Minibinder design against type-4 uracil-DNA glycosylase

The target is the type-4 uracil-DNA glycosylase from Synergistales.

Target sequence: MDAFSLRQRIEVCEKCELCGMRQQPVIGEGLAECRVMLVGEAPGATEDETGRPFVGRSGNLLCQLIEEAGLSREFFFITNMVKCRPPENRKPTKDELDACRPFLEEQIRLLSPLLIVTAGNTPTQWFLNTRKGVTALRGQYYPWDFEGRKIKIRPLFHPSYLLRNRSREKGRPLHQTLCDLREIASFLK

Starting binder sequence: MRRRRAGEYTPEEAEEEALEGLERFLKLTEGYSKEQKERNMFFYIIGRYPSDVAEEFKKAFEEVMR

Predicted structure:
Amino acid sequence: MDAFSLRQRIEVCEKCELCGMRQQPVIGEGLAECRVMLVGEAPGATEDETGRPFVGRSGNLLCQLIEEAGLSREFFFITNMVKCRPPENRKPTKDELDACRPFLEEQIRLLSPLLIVTAGNTPTQWFLNTRKGVTALRGQYYPWDFEGRKIKIRPLFHPSYLLRNRSREKGRPLHQTLCDLREIASFLK
Amino acid sequence: MRRRRAGEYTPEEAEEEALEGLERFLKLTEGYSKEQKERNMFFYIIGRYPSDVAEEFKKAFEEVMR
Repeated sequence: MDAFSLRQRIEVCEKCELCGMRQQPVIGEGLAECRVMLVGEAPGATEDETGRPFVGRSGNLLCQLIEEAGLSREFFFITNMVKCRPPENRKPTKDELDACRPFLEEQIRLLSPLLIVTAGNTPTQWFLNTRKGVTALRGQYYPWDFEGRKIKIRPLFHPSYLLRNRSREKGRPLHQTLCDLREIASFLK
Repeated sequence: MRRRRAGEYTPEEAEEEALEGLERFLKLTEGYSKEQKERNMFFYIIGRYPSDVAEEFKKAFEEVMR
């Protein structure tokens, strides 16, 4: 079980309806050695076209904030809950999430992360098994047991929300996200 | 800039893209052991490049690590 075998299985996957609507799956990318994953909801239009995660306008904003916090995009293995773009950028359905879940779990097994940073409500609520949103949950780490492994979850606002809330004033979402990322930078020391 | 898909590169273009990527990867992994570089190379390229560029990257990486 290795990264190339996983790529091959994702490339040909037909386990849910999204396979018929995608241009290409978005597997994920980044260094494994830092032991941190960044998990979003689903690919957008730019990601679907390029096959790369978090390369659209919102993804670029988050990567800018990562750099401002003293980190590199490359220190995260970046992926999404589902690997294929939902039509019209709708939220993935429960069936789509369930069908794609084994790929995410295999990525977690291969990378052995100490920290999973969740971007937005969908991954946050999935990992923490809660209906609470990022507004209520951000600012701290939560425990998550995965197959006997102790992993921490750190929720972040989804960058699409930050695009609509660009003020850098203290207490506003973008500033809060920078603070969260700076804490993550300290955690990874 | 929209990144090209597999098959949209000439062999020379795929090699050029791969060598530029390899330079960046070697800088990012400066200080990693050979084993660490080999492991991280696959995760770095697996979703970053179309398959023709990824194969050129792997080939060039193996030459550097020889």

All structures and binding effects here are computed estimates that only experiments could confirm.

Trial 1 makes Y32->H and Y44->H in the starting binder, the initial template. Loop residue Y32 rests against target E33, and Y44 in helix 2 against target L31. The pair is expected to weaken binding and is dropped. H32 keeps its contact, while H44 hydrogen-bonds to the backbone of target L31, and binder F25 loses contact with that leucine. Poorer nonpolar cover for the leucine may be the cost.

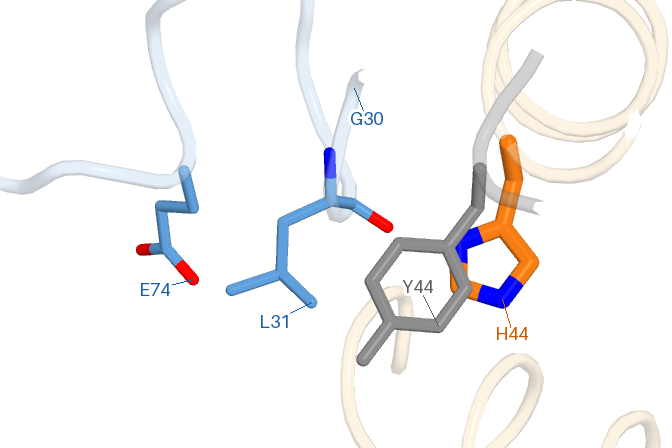
Y44->H near target G30, L31 and E74, with the old side chain gray, the new one orange and target residues blue. Each close-up shows one of several predicted models, with close polar atoms joined by dashes; a bond that most other predictions lack is treated as absent in the text.

Trial 2 combines R2->N, R39->Y and E55->A. R39 in helix 2 hydrogen-bonds to the backbone of target L110, while R2 grazes target E49 and T50, and E55 grazes target F4. According to the prediction, these mutations make the binder worse at holding the target, so the template stays. N2 meets target E49, A55 has no lasting contact, and Y39 lies against target A32 and bonds to the L110 and L111 backbone. These contacts do not explain the decline.

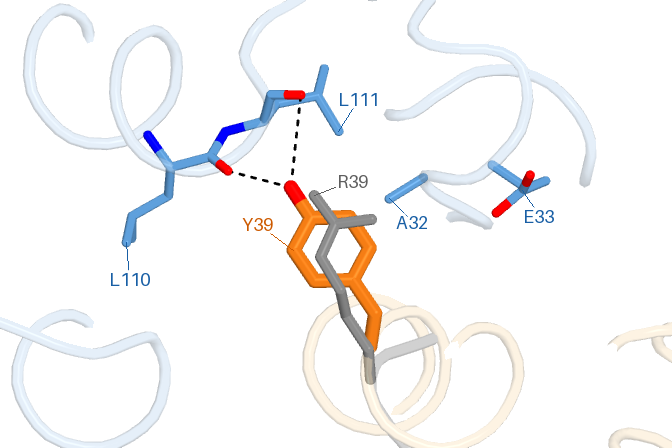
R39->Y near target A32, E33, L110 and L111.

Trial 3 makes R5->K and P50->A in loops and K58->M in helix 3. R5 hydrogen-bonds to target Q23, P50 brushes target R7, and K58 has no stable partner. In simulations of the complex, the variant is predicted to bind more favorably than the template and replaces it. K5 and A50 make only faint contact, but M58 now reaches target F4. Methionine against an aromatic ring is a plausible gain, though no mutation is tested alone.

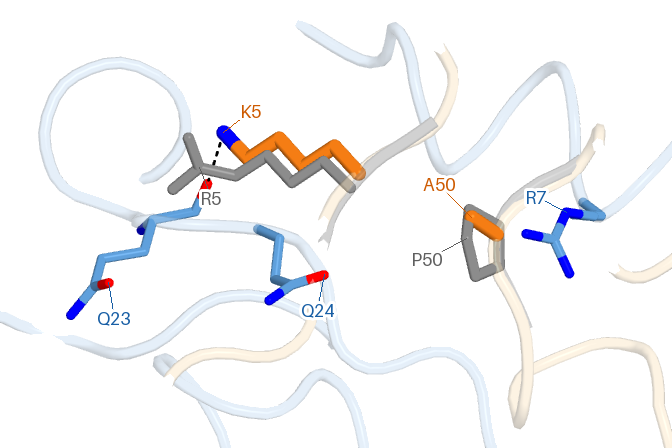
R5->K and P50->A near target R7, Q23 and Q24, with the old binder laid onto the new pose.

Trial 4 tries F25->I, L28->F and A50->G. In helix 1, F25 and L28 both contact target L31, and L28 also meets target E74. A50 skims target R7. The set is expected to weaken binding greatly and is discarded. The binder cannot be placed reliably, so its new contacts are unknown. Reshaped side chains around target L31 or a loop loosened by glycine could be responsible.

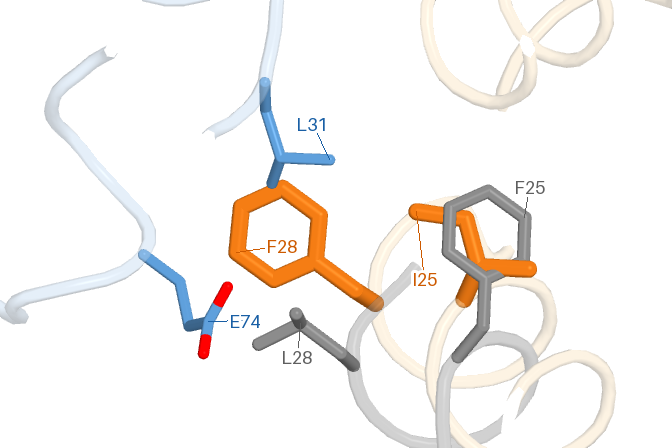
L28->F and F25->I near target L31 and E74.

Trial 5 introduces R3->Y, Q36->K and S51->D. Loop residue R3 hydrogen-bonds to target Q24 and the E49 and T50 backbone, Q36 in helix 2 bonds to target E33, and S51 in helix 3 lightly touches target R7. The prediction makes this binder far worse at holding the target, and the template stands. No dependable arrangement emerges, although removing the hydrogen-bonding side chains of R3 and Q36 may contribute.

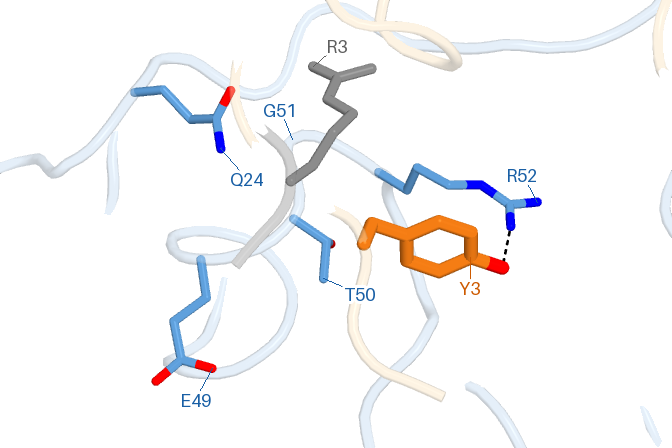
R3->Y near target Q24, E49, T50, G51 and R52.

Trial 6 makes F43->Y and Y44->R in helix 2. F43 sits among target A32, F77, L110 and L111, and Y44 covers target L31. In simulations, the variant is predicted to bind far less favorably than the template and is set aside. Its position is uncertain, but a hydroxyl and a charge would both probably be costly to bury against these nonpolar residues.

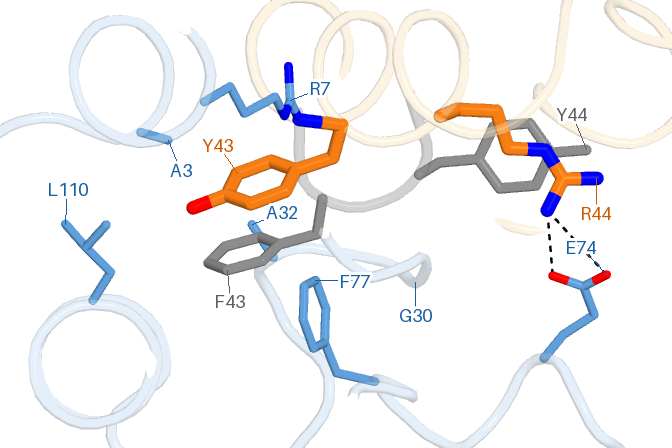
F43->Y and Y44->R, with target residues including A32, E74, F77 and L110.

Trial 7 combines R3->K, I45->A and R48->M. R3 bonds to target Q24, E49 and T50. In helix 2, I45 contacts target F4, and R48 forms salt bridges with target E29 and E74, though it also lies near the like-charged R52. The combination is expected to weaken binding sharply and is not kept. There is no trustworthy complex to inspect. Methionine cannot form salt bridges, alanine offers little nonpolar surface, and lysine has fewer hydrogen-bond donors than arginine, so any of them could matter.

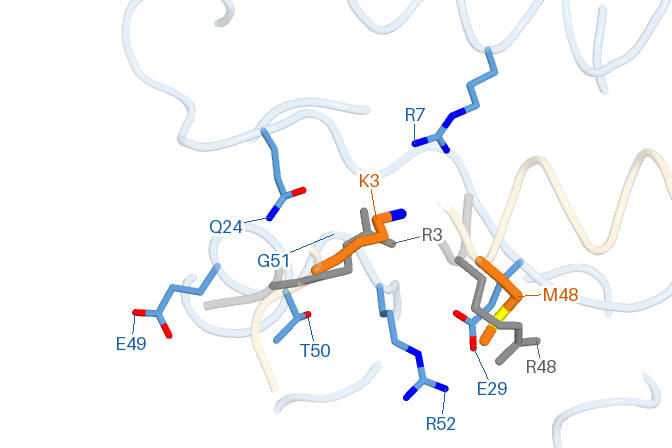
R3->K and R48->M, with target residues including Q24, E29, T50 and R52.

Trial 8 makes A6->P and F42->E. Loop residue A6 has no regular contact, and F42 in helix 2 leans on target F4. According to the prediction, the pair makes the binder better at holding the target, and both join the template. P6 stays off the interface, E42 still lies against target F4, and binder R3 loses a backbone bond to target E49. The contacts leave the gain unexplained, though proline may stiffen the loop.

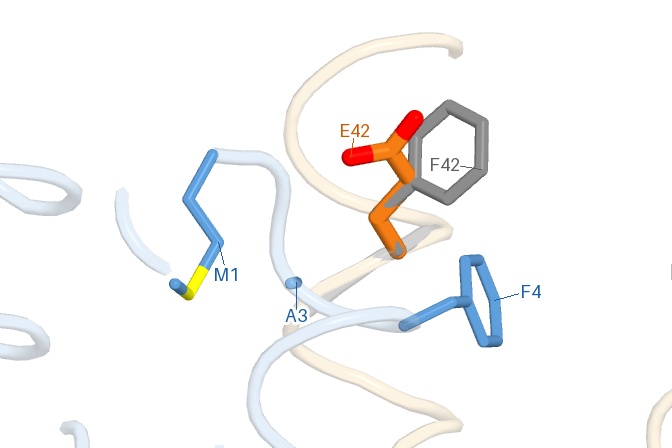
F42->E near target M1, A3 and F4.

Trial 9 tries R39->L and F43->L. R39 hydrogen-bonds to the backbone of target L110 and L111, which also line the nonpolar pocket around binder F43. In simulations, this variant's computed binding is much less favorable than the template's, and it is dropped. The binder finds no well-defined placement. Leucine cannot reproduce the side-chain bonds of R39 and may fill the pocket less fully, but the effects cannot be separated.

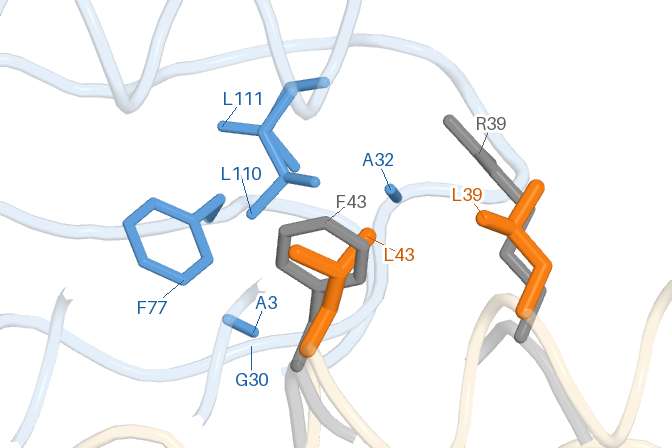
F43->L and R39->L, with target residues including A32, F77, L110 and L111.

Trial 10 makes Y32->F and N40->M. Y32 touches target E33, while N40 in helix 2 hydrogen-bonds to that glutamate and to the backbone of target A32 and E33. The mutations are expected to weaken binding, leaving the template unchanged. F32 keeps its contact, but M40 lies against target L31 and E33 without hydrogen bonds, and binder Q36 also lets go of E33. Nonpolar contact seems a poor substitute for this polar network.

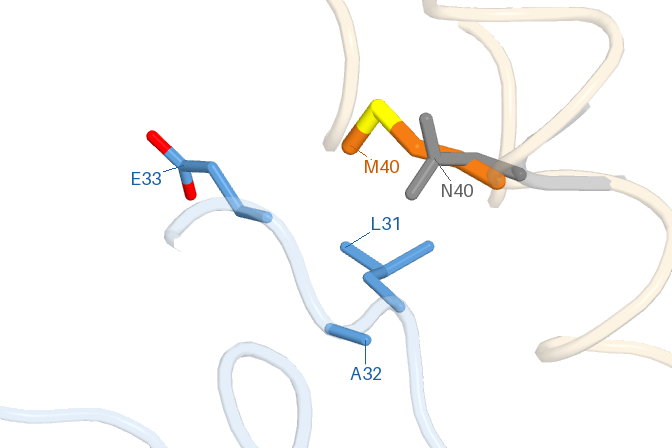
N40->M near target L31, A32 and E33.

Trial 11 makes only A54->L in helix 3, where the alanine has no consistent contact with the target. By the prediction, the binder becomes better at holding the target, and L54 enters the template. The leucine meets target F4 and R7, while binder I46 loses contact with target F77. The longer side chain probably spans a gap, covering the aromatic ring and the nonpolar stem of the arginine.

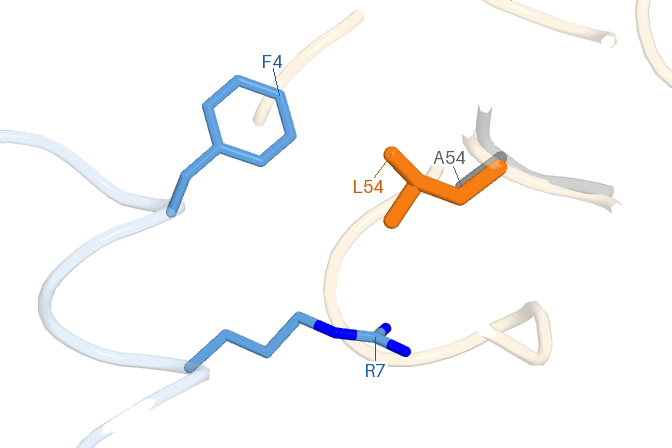
A54->L near target F4 and R7.

Trial 12 pairs N40->M with M58->K. N40 bonds to target A32 and E33, and M58 rests on target F4. In simulations, the variant is predicted to bind less favorably than the template and is discarded. K58 still reaches target F4, but M40 again trades hydrogen bonds for contact with target L31, and binder Q36 again loses its bond to target E33. The repetition suggests that N40 matters, although it is never changed alone.

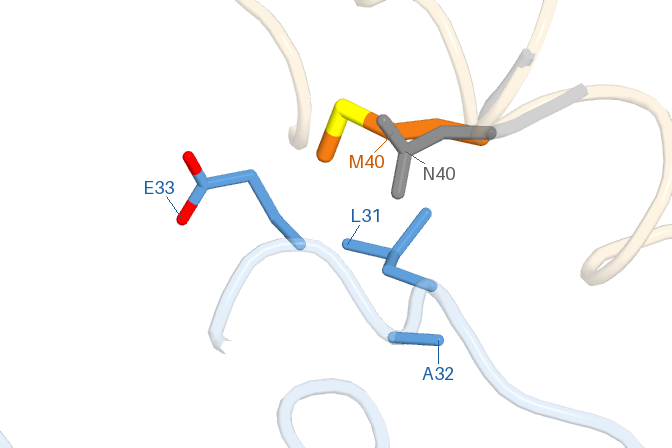
N40->M beside target L31, A32 and E33.

Trial 13 introduces M1->F, R2->L and F43->V. M1 grazes target T50 and R52, R2 lies against target T50, and F43 occupies its pocket. The set is expected to weaken binding greatly and is rejected. The F1 backbone bonds to target R52, L2 retains target T50, and binder R3 loses its backbone bond to that threonine. V43 contacts target L31, A32, F77 and L111 but misses L110, so valine may be too short here.

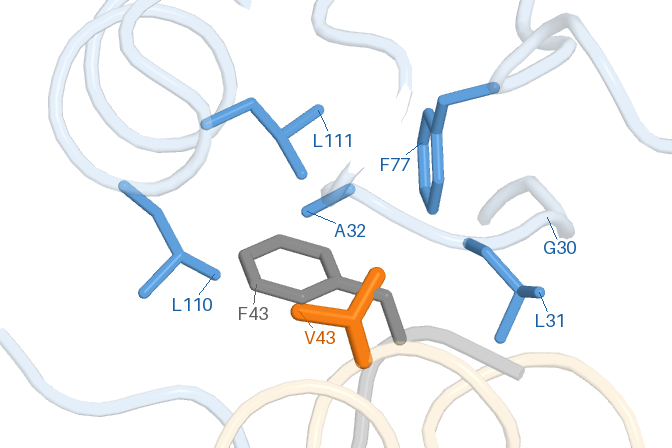
F43->V near target G30, L31, A32, F77, L110 and L111.

Trial 14 makes R2->I and I45->V, at positions touching target T50 and F4 respectively. According to the prediction, the binder is about as good at holding the target as before, so the template stays. Both new residues keep those contacts, which suggests that position 2 needs no charge and position 45 accepts a slightly smaller nonpolar group.

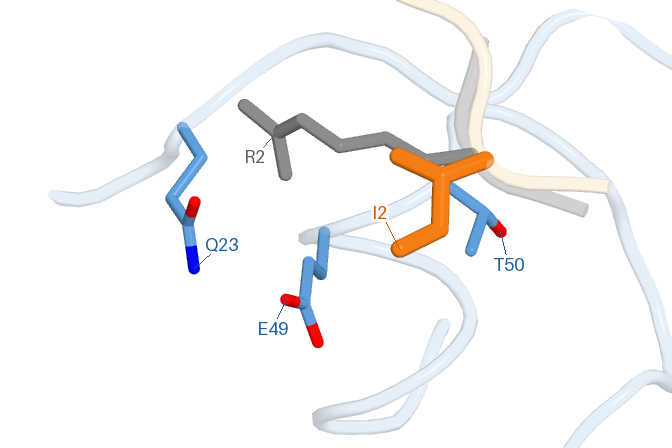
R2->I near target Q23, E49 and T50.

Trial 15 tries E23->R in helix 1, where the glutamate has no persistent target partner. In simulations, the variant is predicted to bind about as favorably as the template and is not adopted. R23 also stays clear of the target, which probably explains why reversing the charge matters little.

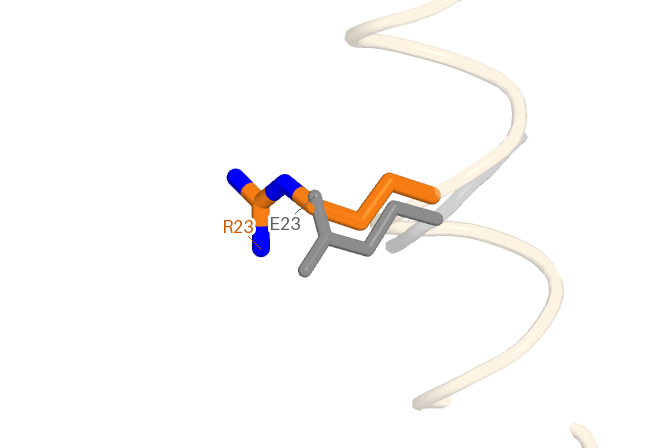
E23->R, with no target residue close enough to be drawn.

Trial 16 combines M1->E, R39->F and F43->L. In this template M1 only brushes target T50 and R52, and R39 only brushes target A32, while F43 fills its pocket. The mutations are expected to weaken binding and are dropped. E1 skims target T50, F39 settles against target A32, and binder R3 loses its salt bridge to target E11. L43 keeps target A32, F77 and L111 but, like valine, misses L110. Either loss could contribute.

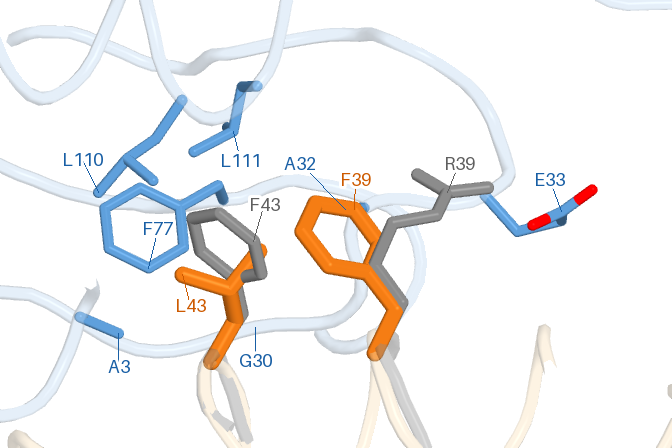
F43->L and R39->F, with target residues including A32, F77, L110 and L111.

The best design overall is the template from trial 11, carrying R5->K, A6->P, F42->E, P50->A, A54->L and K58->M. It is predicted to bind far better than the starting binder, and its interface is modelled with confidence.

Final binder sequence: MRRRKPGEYTPEEAEEEALEGLERFLKLTEGYSKEQKERNMEFYIIGRYASDVLEEFMKAFEEVMR

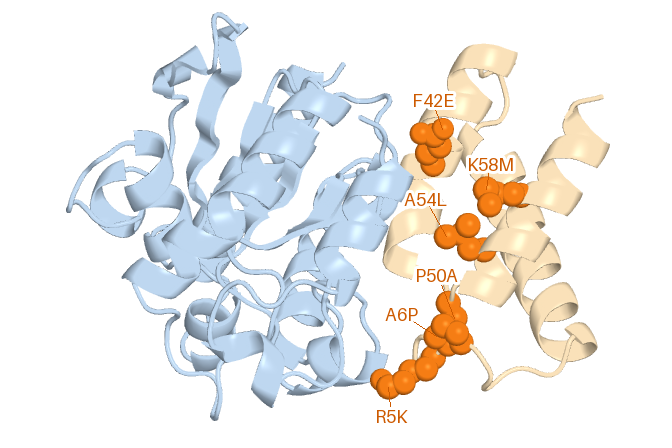
The whole final complex, with the target pale blue, the binder pale orange and side chains that differ from the start as orange spheres.

The predictions favor a binder whose helix 2 places F43 among target A32, F77, L110 and L111, with binder Y44 and F25 covering target L31. They also favor nonpolar side chains around target F4, supplied by I45, I46, L54 and M58. Of these, only L54 has an isolated benefit, and valine appears adequate at position 45.

On the polar side, the predictions favor the amides of Q36 and N40 at target E33, R48 between target E29 and E74, and R3 engaging target E11, Q24 and T50. Binder positions 2 and 23 look tolerant. The computed results argue against smaller or more polar residues at position 43, histidine or arginine at 44, and nonpolar replacements at 40 or 48, although each of these warnings comes from mutations made in combination.